An exposed phenylalanine sits on a beta strand of our target, the Ig-like V-type domain of the mouse cell adhesion molecule CEACAM5. The site around it mixes greasy and polar strand residues with loops bearing acidic side chains. Our binder is a 116-residue nanobody.

Target sequence: GESVLLLVHNLPKNLQSLFWYKGVIAEEKSELIQHIIATSSSLPGPAHSGRETVYSNGSLLLQRVMQNDTGFYTLLTMSTDLKDEIAHVQLQ

Starting nanobody: EVQLVESGGGLVQPGRSLTLSCAASGFTSKIYQMGWYRQAPGKQRELVAAISDYGPYYADSVKGRFTISRDNAKNSIYLQMNSLRPEDTALYYCAAKELHRTEVYWGQGTQVTVSS

Predicted structure:
Amino acid sequence: GESVLLLVHNLPKNLQSLFWYKGVIAEEKSELIQHIIATSSSLPGPAHSGRETVYSNGSLLLQRVMQNDTGFYTLLTMSTDLKDEIAHVQLQ
Amino acid sequence: EVQLVESGGGLVQPGRSLTLSCAASGFTSKIYQMGWYRQAPGKQRELVAAISDYGPYYADSVKGRFTISRDNAKNSIYLQMNSLRPEDTALYYCAAKELHRTEVYWGQGTQVTVSS
């Protein structure tokens, strides 16, 4: 039941938006939340649970963590110059 | 099935203009971003301009001279290239990215040659 912050290191400078996913594959059904840089707003994805918050540095706060929340989370950063990046963060 | 078809390249004199076109077809997901890259012989491929729902982006070397635009009804993008210089000579590639994917799709390229 505690909160966990999934930290993001070294965000791209030309960042347009970012997506967080549950698991190792960045696909629509696993999308937790999208954060849009230009509007400083977030949009829930199909896998959104109501426990997710994305900060301006891209980090994901997950509240009320349970055993089935453990495992990998995927961050997809989408840049203005088509040089997107993918990263994985493990929640223990 | 995914196709990006470029057109509009050619040989032009310095100071003149060209318009490149790219038509996209065969995508099964929303296209998030489209753009133009170029590659001169012996050089790395470099971004020229890109466009998404959040507006255009330009490389510093072309800012003020080139304009990218999109026609959603035709699934097409255009690159208006003004005040062309010899250093703009390159093979110009259309590129596109789908939402939720890192894969970049590429066209065959269209040659732009700027010389006297």

Every structure and binding effect here is a computational prediction, not a measurement.

At the start, the nanobody's CDR1 and CDR2 meet the target around Q16 and the stretch from M78 to L82, while its framework residues Y37 and L47 touch target D81. CDR3 reaches target F19, Y21 and D84, among others. Each candidate mutates the working design, meaning the best one so far.

Q: Is predicted binding enhanced by Y32->N/G35->P?

A: No, diminished. In CDR1, Y32 hydrogen-bonds to target Q16 and S17 and rests against M78, while binder G35 grazes target L82. The candidate cannot be placed reliably, so its contacts are unknown. Asparagine may be too short here, or proline may distort the backbone.

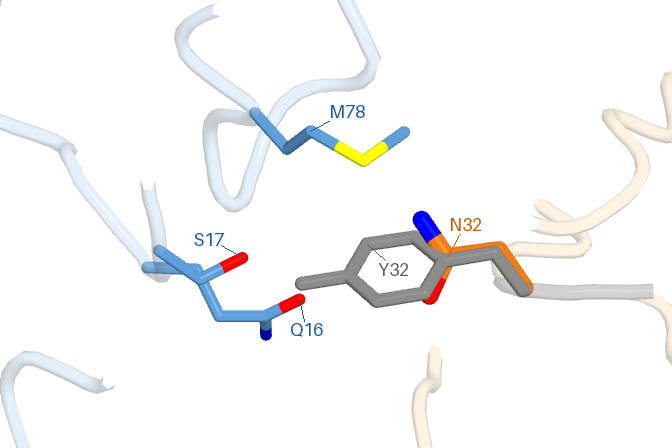
Y32->N is overlaid on the earlier pose near target Q16, S17 and M78, with the old side chain gray, the new one orange and target residues blue. In every panel, a dashed line is a polar contact in that particular model; the discussion ignores those that don't recur across predictions.

Q: What is the best estimate for Y57->N/L99->R: stronger, weaker or unchanged binding?

A: Stronger, by this prediction. In CDR2, N57 keeps the tyrosine's contact with target T80 and adds a hydrogen bond to its backbone. In CDR3, R99 still lies against target F19, gaining a salt bridge to E31 and a hydrogen bond to Q34. Meanwhile, binder K97 picks up target M78, and binder H100 leaves F19. The new polar contacts may explain the gain, though neither mutation is tested alone. Both join the working design.

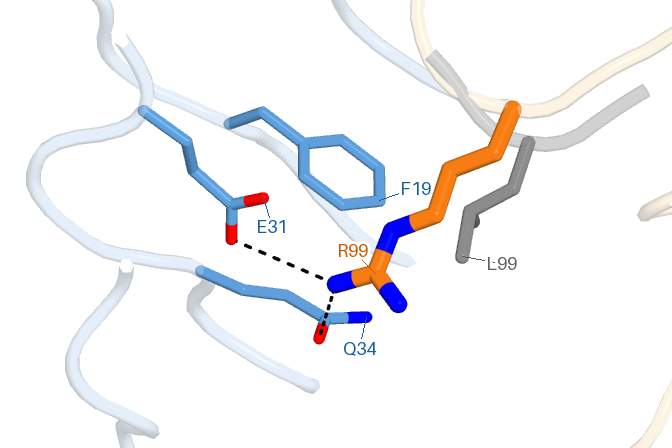
L99->R is shown with target F19, E31 and Q34.

Q: Would M34->I/G35->V outcompete the working design for the target?

A: No, it is predicted to lose badly. In CDR1, M34 has no steady target contact and G35 only brushes target L82. No dependable pose emerges, and the old contacts explain little. Adjacent branched side chains might disturb the nanobody's own packing.

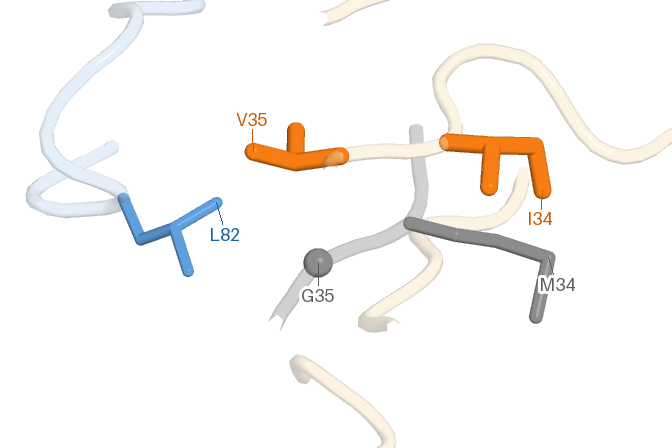
M34->I/G35->V is shown with target L82.

Q: Does Y54->N/T102->Y enhance modelled binding?

A: No, it greatly diminishes it. Y54 in CDR2 lies against target Q16 and I36 and hydrogen-bonds to Q34. T102 in CDR3 sits along target D84, E85 and I86. The new arrangement is uncertain, but asparagine may cover too little of the first patch, or a rigid ring may fit the second poorly.

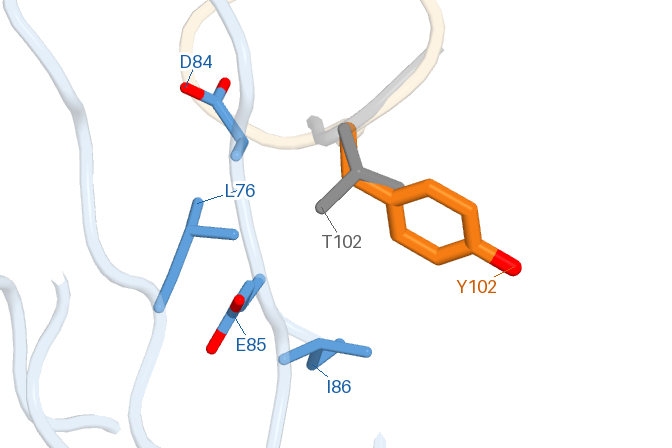
T102->Y appears beside target L76, D84, E85 and I86.

Q: Should we expect A50->V/S52->K/Y54->I to strengthen, weaken or preserve binding?

A: Weaken it sharply, by this estimate. All these positions are in CDR2. A50 skims target T80 and L82, S52 hydrogen-bonds to target Q16, and Y54 covers that same glutamine. With no trustworthy pose, we can only infer that larger residues crowd the small positions or that the ring is missed.

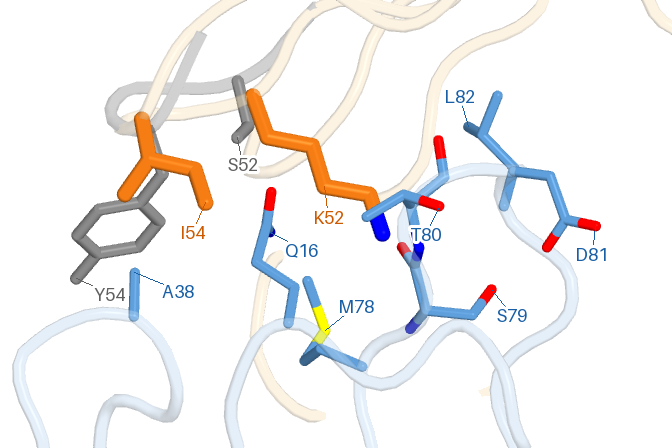
S52->K/Y54->I is overlaid on the earlier pose near target Q16, M78, T80 and L82.

Q: Would Y32->R/H100->F/T102->R beat the working design to the target?

A: No, it is expected to lose. H100 in CDR3 hydrogen-bonds to target Y21 and nestles against E27, E28 and E31. Phenylalanine keeps a ring but cannot make that bond. The arginines replace binder Y32, now on target F19, M78 and Q34, and binder T102, beside target D84. The candidate's placement is unresolved, and no single mutation can be blamed.

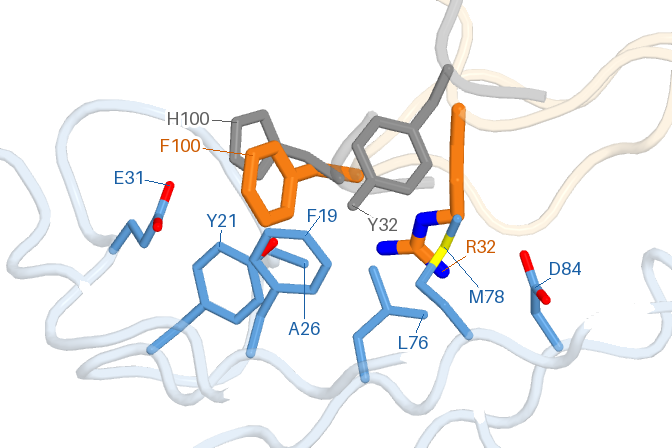
Y32->R/H100->F is overlaid on the earlier pose near target F19, Y21, E31 and M78.

Q: Is computed binding enhanced by Y54->W/N57->Q/H100->Y?

A: No, diminished. Each mutation enlarges a contacting side chain: Y54 on target I36, N57 on target T80 and H100 on target Y21. The model offers no firm replacement contacts. Hydrogen bonds depend on distance and angle, so even chemically similar residues may overshoot their partners.

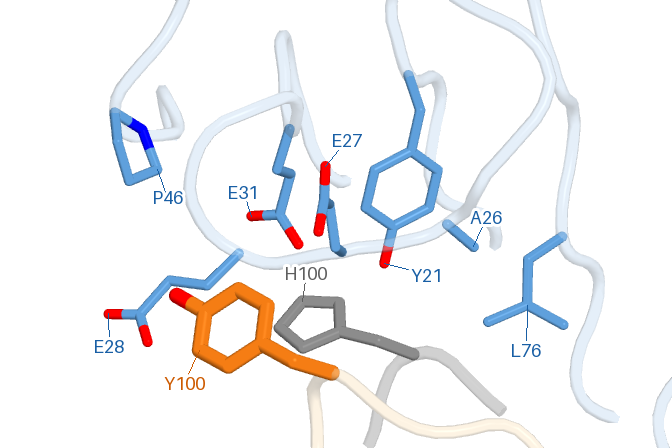
H100->Y is shown with target Y21, E27, E28 and E31.

Q: Does A96->F/K97->M look set to strengthen, weaken or preserve binding?

A: Weaken it greatly, the prediction says. K97 in CDR3 lies along target M78 and L82 and forms a salt bridge with D84. Methionine offers similar reach without the charge. Binder A96 only just reaches target L82, and a phenylalanine may not fit there. Either could be responsible, as the new pose is unclear.

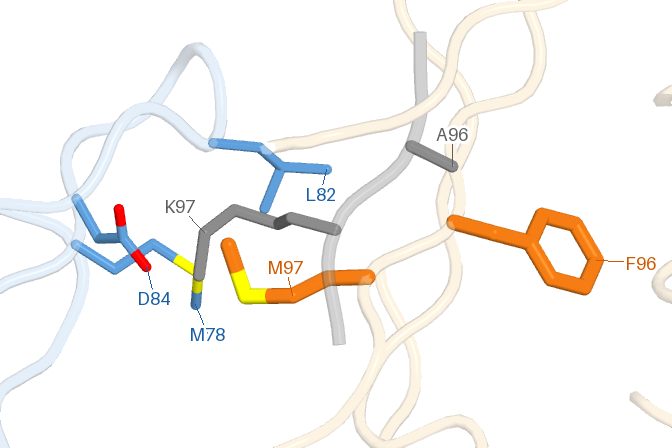
A96->F/K97->M appears with target M78, L82 and D84.

Q: Would Y32->Q/T102->L/E103->T outcompete the working design?

A: Yes, by a wide predicted margin. In CDR1, Q32 keeps the tyrosine's contact with target M78 but gives up F19 and Q34. In CDR3, L102 touches target D84, E85 and I86 just as threonine does, and position 103 has no steady contact before or after. Target M78 also trades binder K97 for Q33.

These contacts do not readily explain so large a gain. Leucine may suit the greasy I86 better, and removing binder E103 may ease repulsion from an acidic site. All three mutations are carried forward.

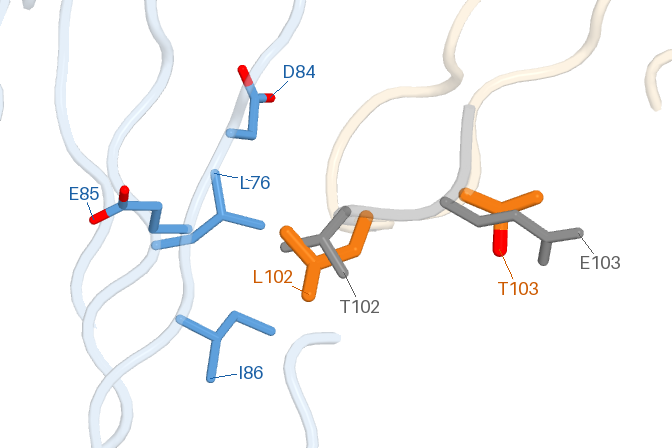
T102->L/E103->T is shown with target L76, D84, E85 and I86.

Q: Is predicted binding enhanced by Q32->Y/A50->L/H100->F?

A: No, greatly diminished, and without a reliable pose. Binder Q32, on target M78, reverts to tyrosine, while position 100 again loses its means of hydrogen-bonding to target Y21. Leucine adds bulk to CDR2 near target T80 and L82. Any of these could contribute.

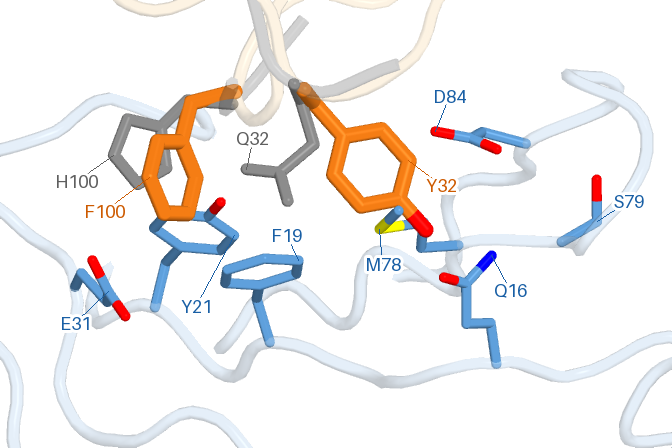
Q32->Y/H100->F is overlaid on the earlier pose near target F19, Y21, E31 and M78.

Q: What is the best estimate for R99->I/R101->K: stronger, weaker or unchanged binding?

A: Stronger, as computed. In CDR3, I99 stays on target F19 while giving up the arginine's salt bridge to E31 and hydrogen bond to Q34, and binder H100 regains F19. K101 grazes only target L76, where arginine also brushes D84. A compact hydrophobic residue may let the loop fit around F19, outweighing polar contacts that must compete with water. Both mutations enter the working design.

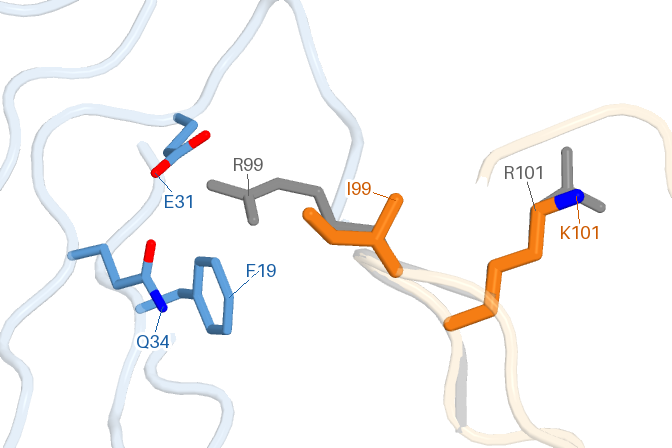
R99->I/R101->K is shown with target F19, E31 and Q34.

Q: Would S52->N/K97->R win a contest with the working design?

A: No, it is predicted to lose heavily. The mutations look mild, but S52 in CDR2 hydrogen-bonds to target Q16, and K97 in CDR3 pairs with target D84. The new contacts cannot be read with confidence. Since polarity and charge are retained, size or shape probably matters at one or both positions.

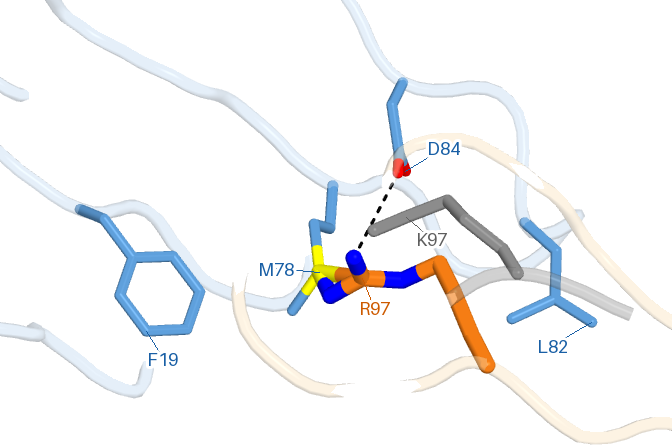
K97->R appears beside target F19, M78, L82 and D84.

Q: Does K97->R/H100->I/K101->L enhance modelled binding?

A: No, it falls steeply. This CDR3 candidate again alters the partner of target D84. It also removes the histidine that touches target F19, E27 and E28 and hydrogen-bonds to Y21. Those changes seem likelier causes than losing K101, which hardly meets target L76, but there is no settled pose to check.

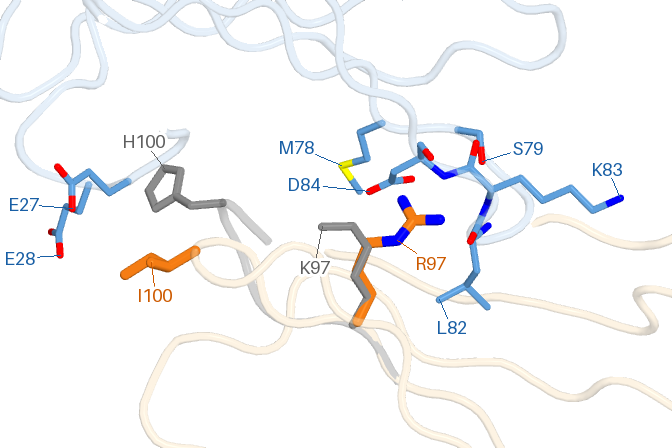
K97->R/H100->I is overlaid on the earlier pose near target E27, E28, M78 and D84.

Q: Should we expect A95->F/I99->W to strengthen, weaken or preserve binding?

A: Weaken it greatly, by this estimate. At the base of CDR3, A95 makes only glancing contact with target L82, while binder I99 rests on target F19. The resulting geometry is uncertain. Large rings may disrupt the loop's base or overfill the space by F19.

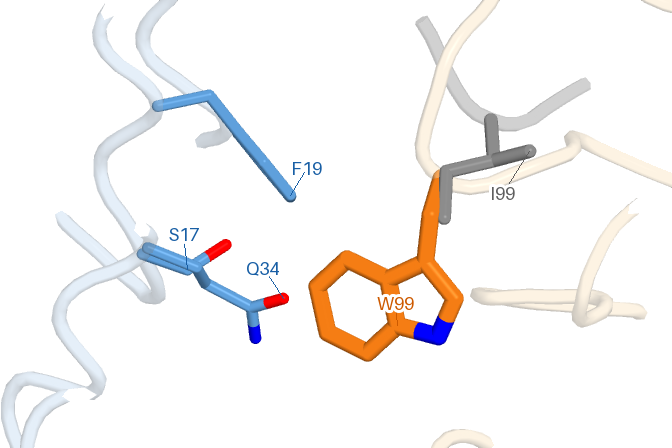
I99->W is shown with target S17, F19 and Q34.

Q: Would Y54->W/L102->R outcompete the working design?

A: Plausibly not; they are predicted to be evenly matched. In CDR2, W54 keeps target Q16 and I36 but loses M78 and the hydrogen bond to Q34. In CDR3, R102 keeps target D84 and I86, swaps E85 for L76 and adds a salt bridge to D84. Binder Q33 gains hydrogen bonds to target Q16 and the L82 backbone, and binder K97 regains target M78. Gains and losses may cancel, and the working design stays as it is.

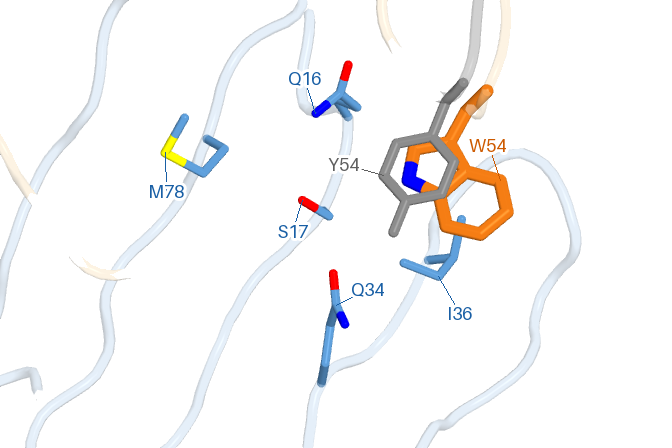
Y54->W appears with target Q16, Q34, I36 and M78.

Q: Is computed binding enhanced by Y54->M/N57->P/A96->S?

A: No, greatly diminished. In CDR2, methionine removes the ring covering target Q16, I36 and M78. Proline cannot reproduce N57's hydrogen bonds to target T80 and also restricts the backbone. These look more consequential than changing binder A96 at the fringe of target L82, although the complex is too uncertain to tell.

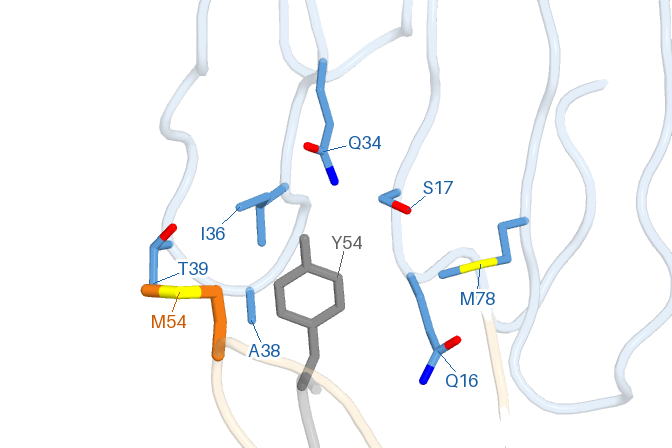
Y54->M is shown with target Q16, Q34, I36 and M78.

Q: Does A50->F/K101->V look set to strengthen, weaken or preserve binding?

A: Weaken it sharply, by this prediction. A50 in CDR2 skims target T80 and L82, and K101 in CDR3 skims target L76. Such faint contacts explain little, and no clear pose emerges. Still, every candidate that enlarges A50 fares far worse, suggesting that space there is tight.

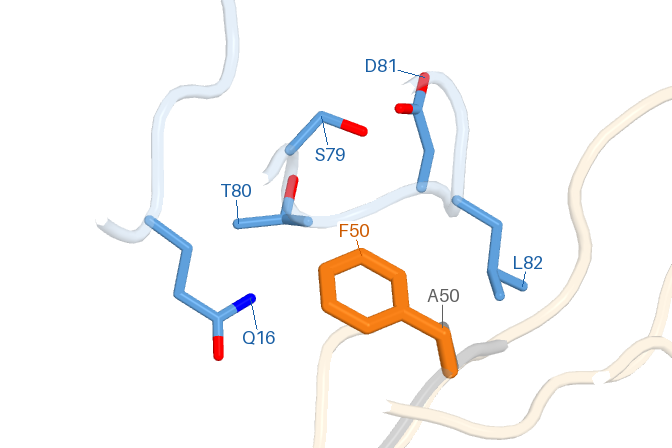
A50->F is overlaid on the earlier pose near target Q16, T80, D81 and L82.

The best design overall carries Y32->Q/Y57->N/L99->I/R101->K/T102->L/E103->T. It is predicted to bind far better than the starting nanobody, with a confidently modelled interface.

Final sequence: EVQLVESGGGLVQPGRSLTLSCAASGFTSKIQQMGWYRQAPGKQRELVAAISDYGPNYADSVKGRFTISRDNAKNSIYLQMNSLRPEDTALYYCAAKEIHKLTVYWGQGTQVTVSS

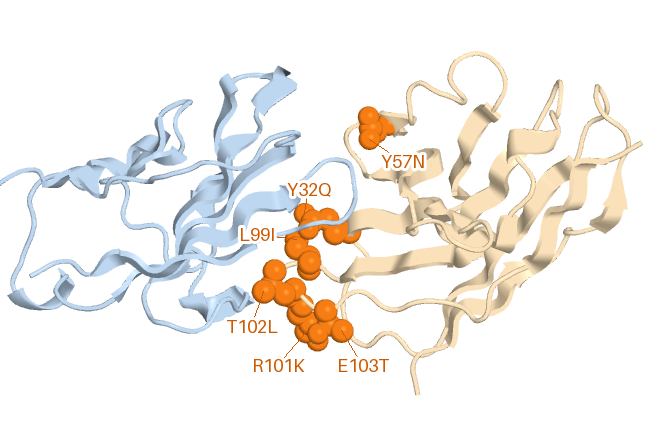
The final complex shows the target in pale blue and the binder in pale orange, with side chains that differ from the start as orange spheres.

So what does this target want? In CDR3, the predictions favor a compact hydrophobic residue at 99 against target F19, histidine at 100 bonding to target Y21 beside the acidic residues, and lysine at 97 paired with target D84. Leucine at 102 suits the surface by target I86, with arginine tolerated in one combination. A neutral residue at 103 may also help.

Elsewhere, they favor glutamines at binder positions 32 and 33 on target M78, a small serine at 52 bonding to target Q16, and an aromatic ring at 54 over target Q16 and I36. Binder Q33, Y37 and N57 hold the target's backbone from S79 to D81 through hydrogen bonds.

They disfavor candidates that add bulk at binder positions 35, 50, 52, 95 or 96, or that replace K97 or H100. Because the mutations come in groups, these are patterns and not isolated effects. Together they suggest that a close fit counts for more on this surface than an extra salt bridge.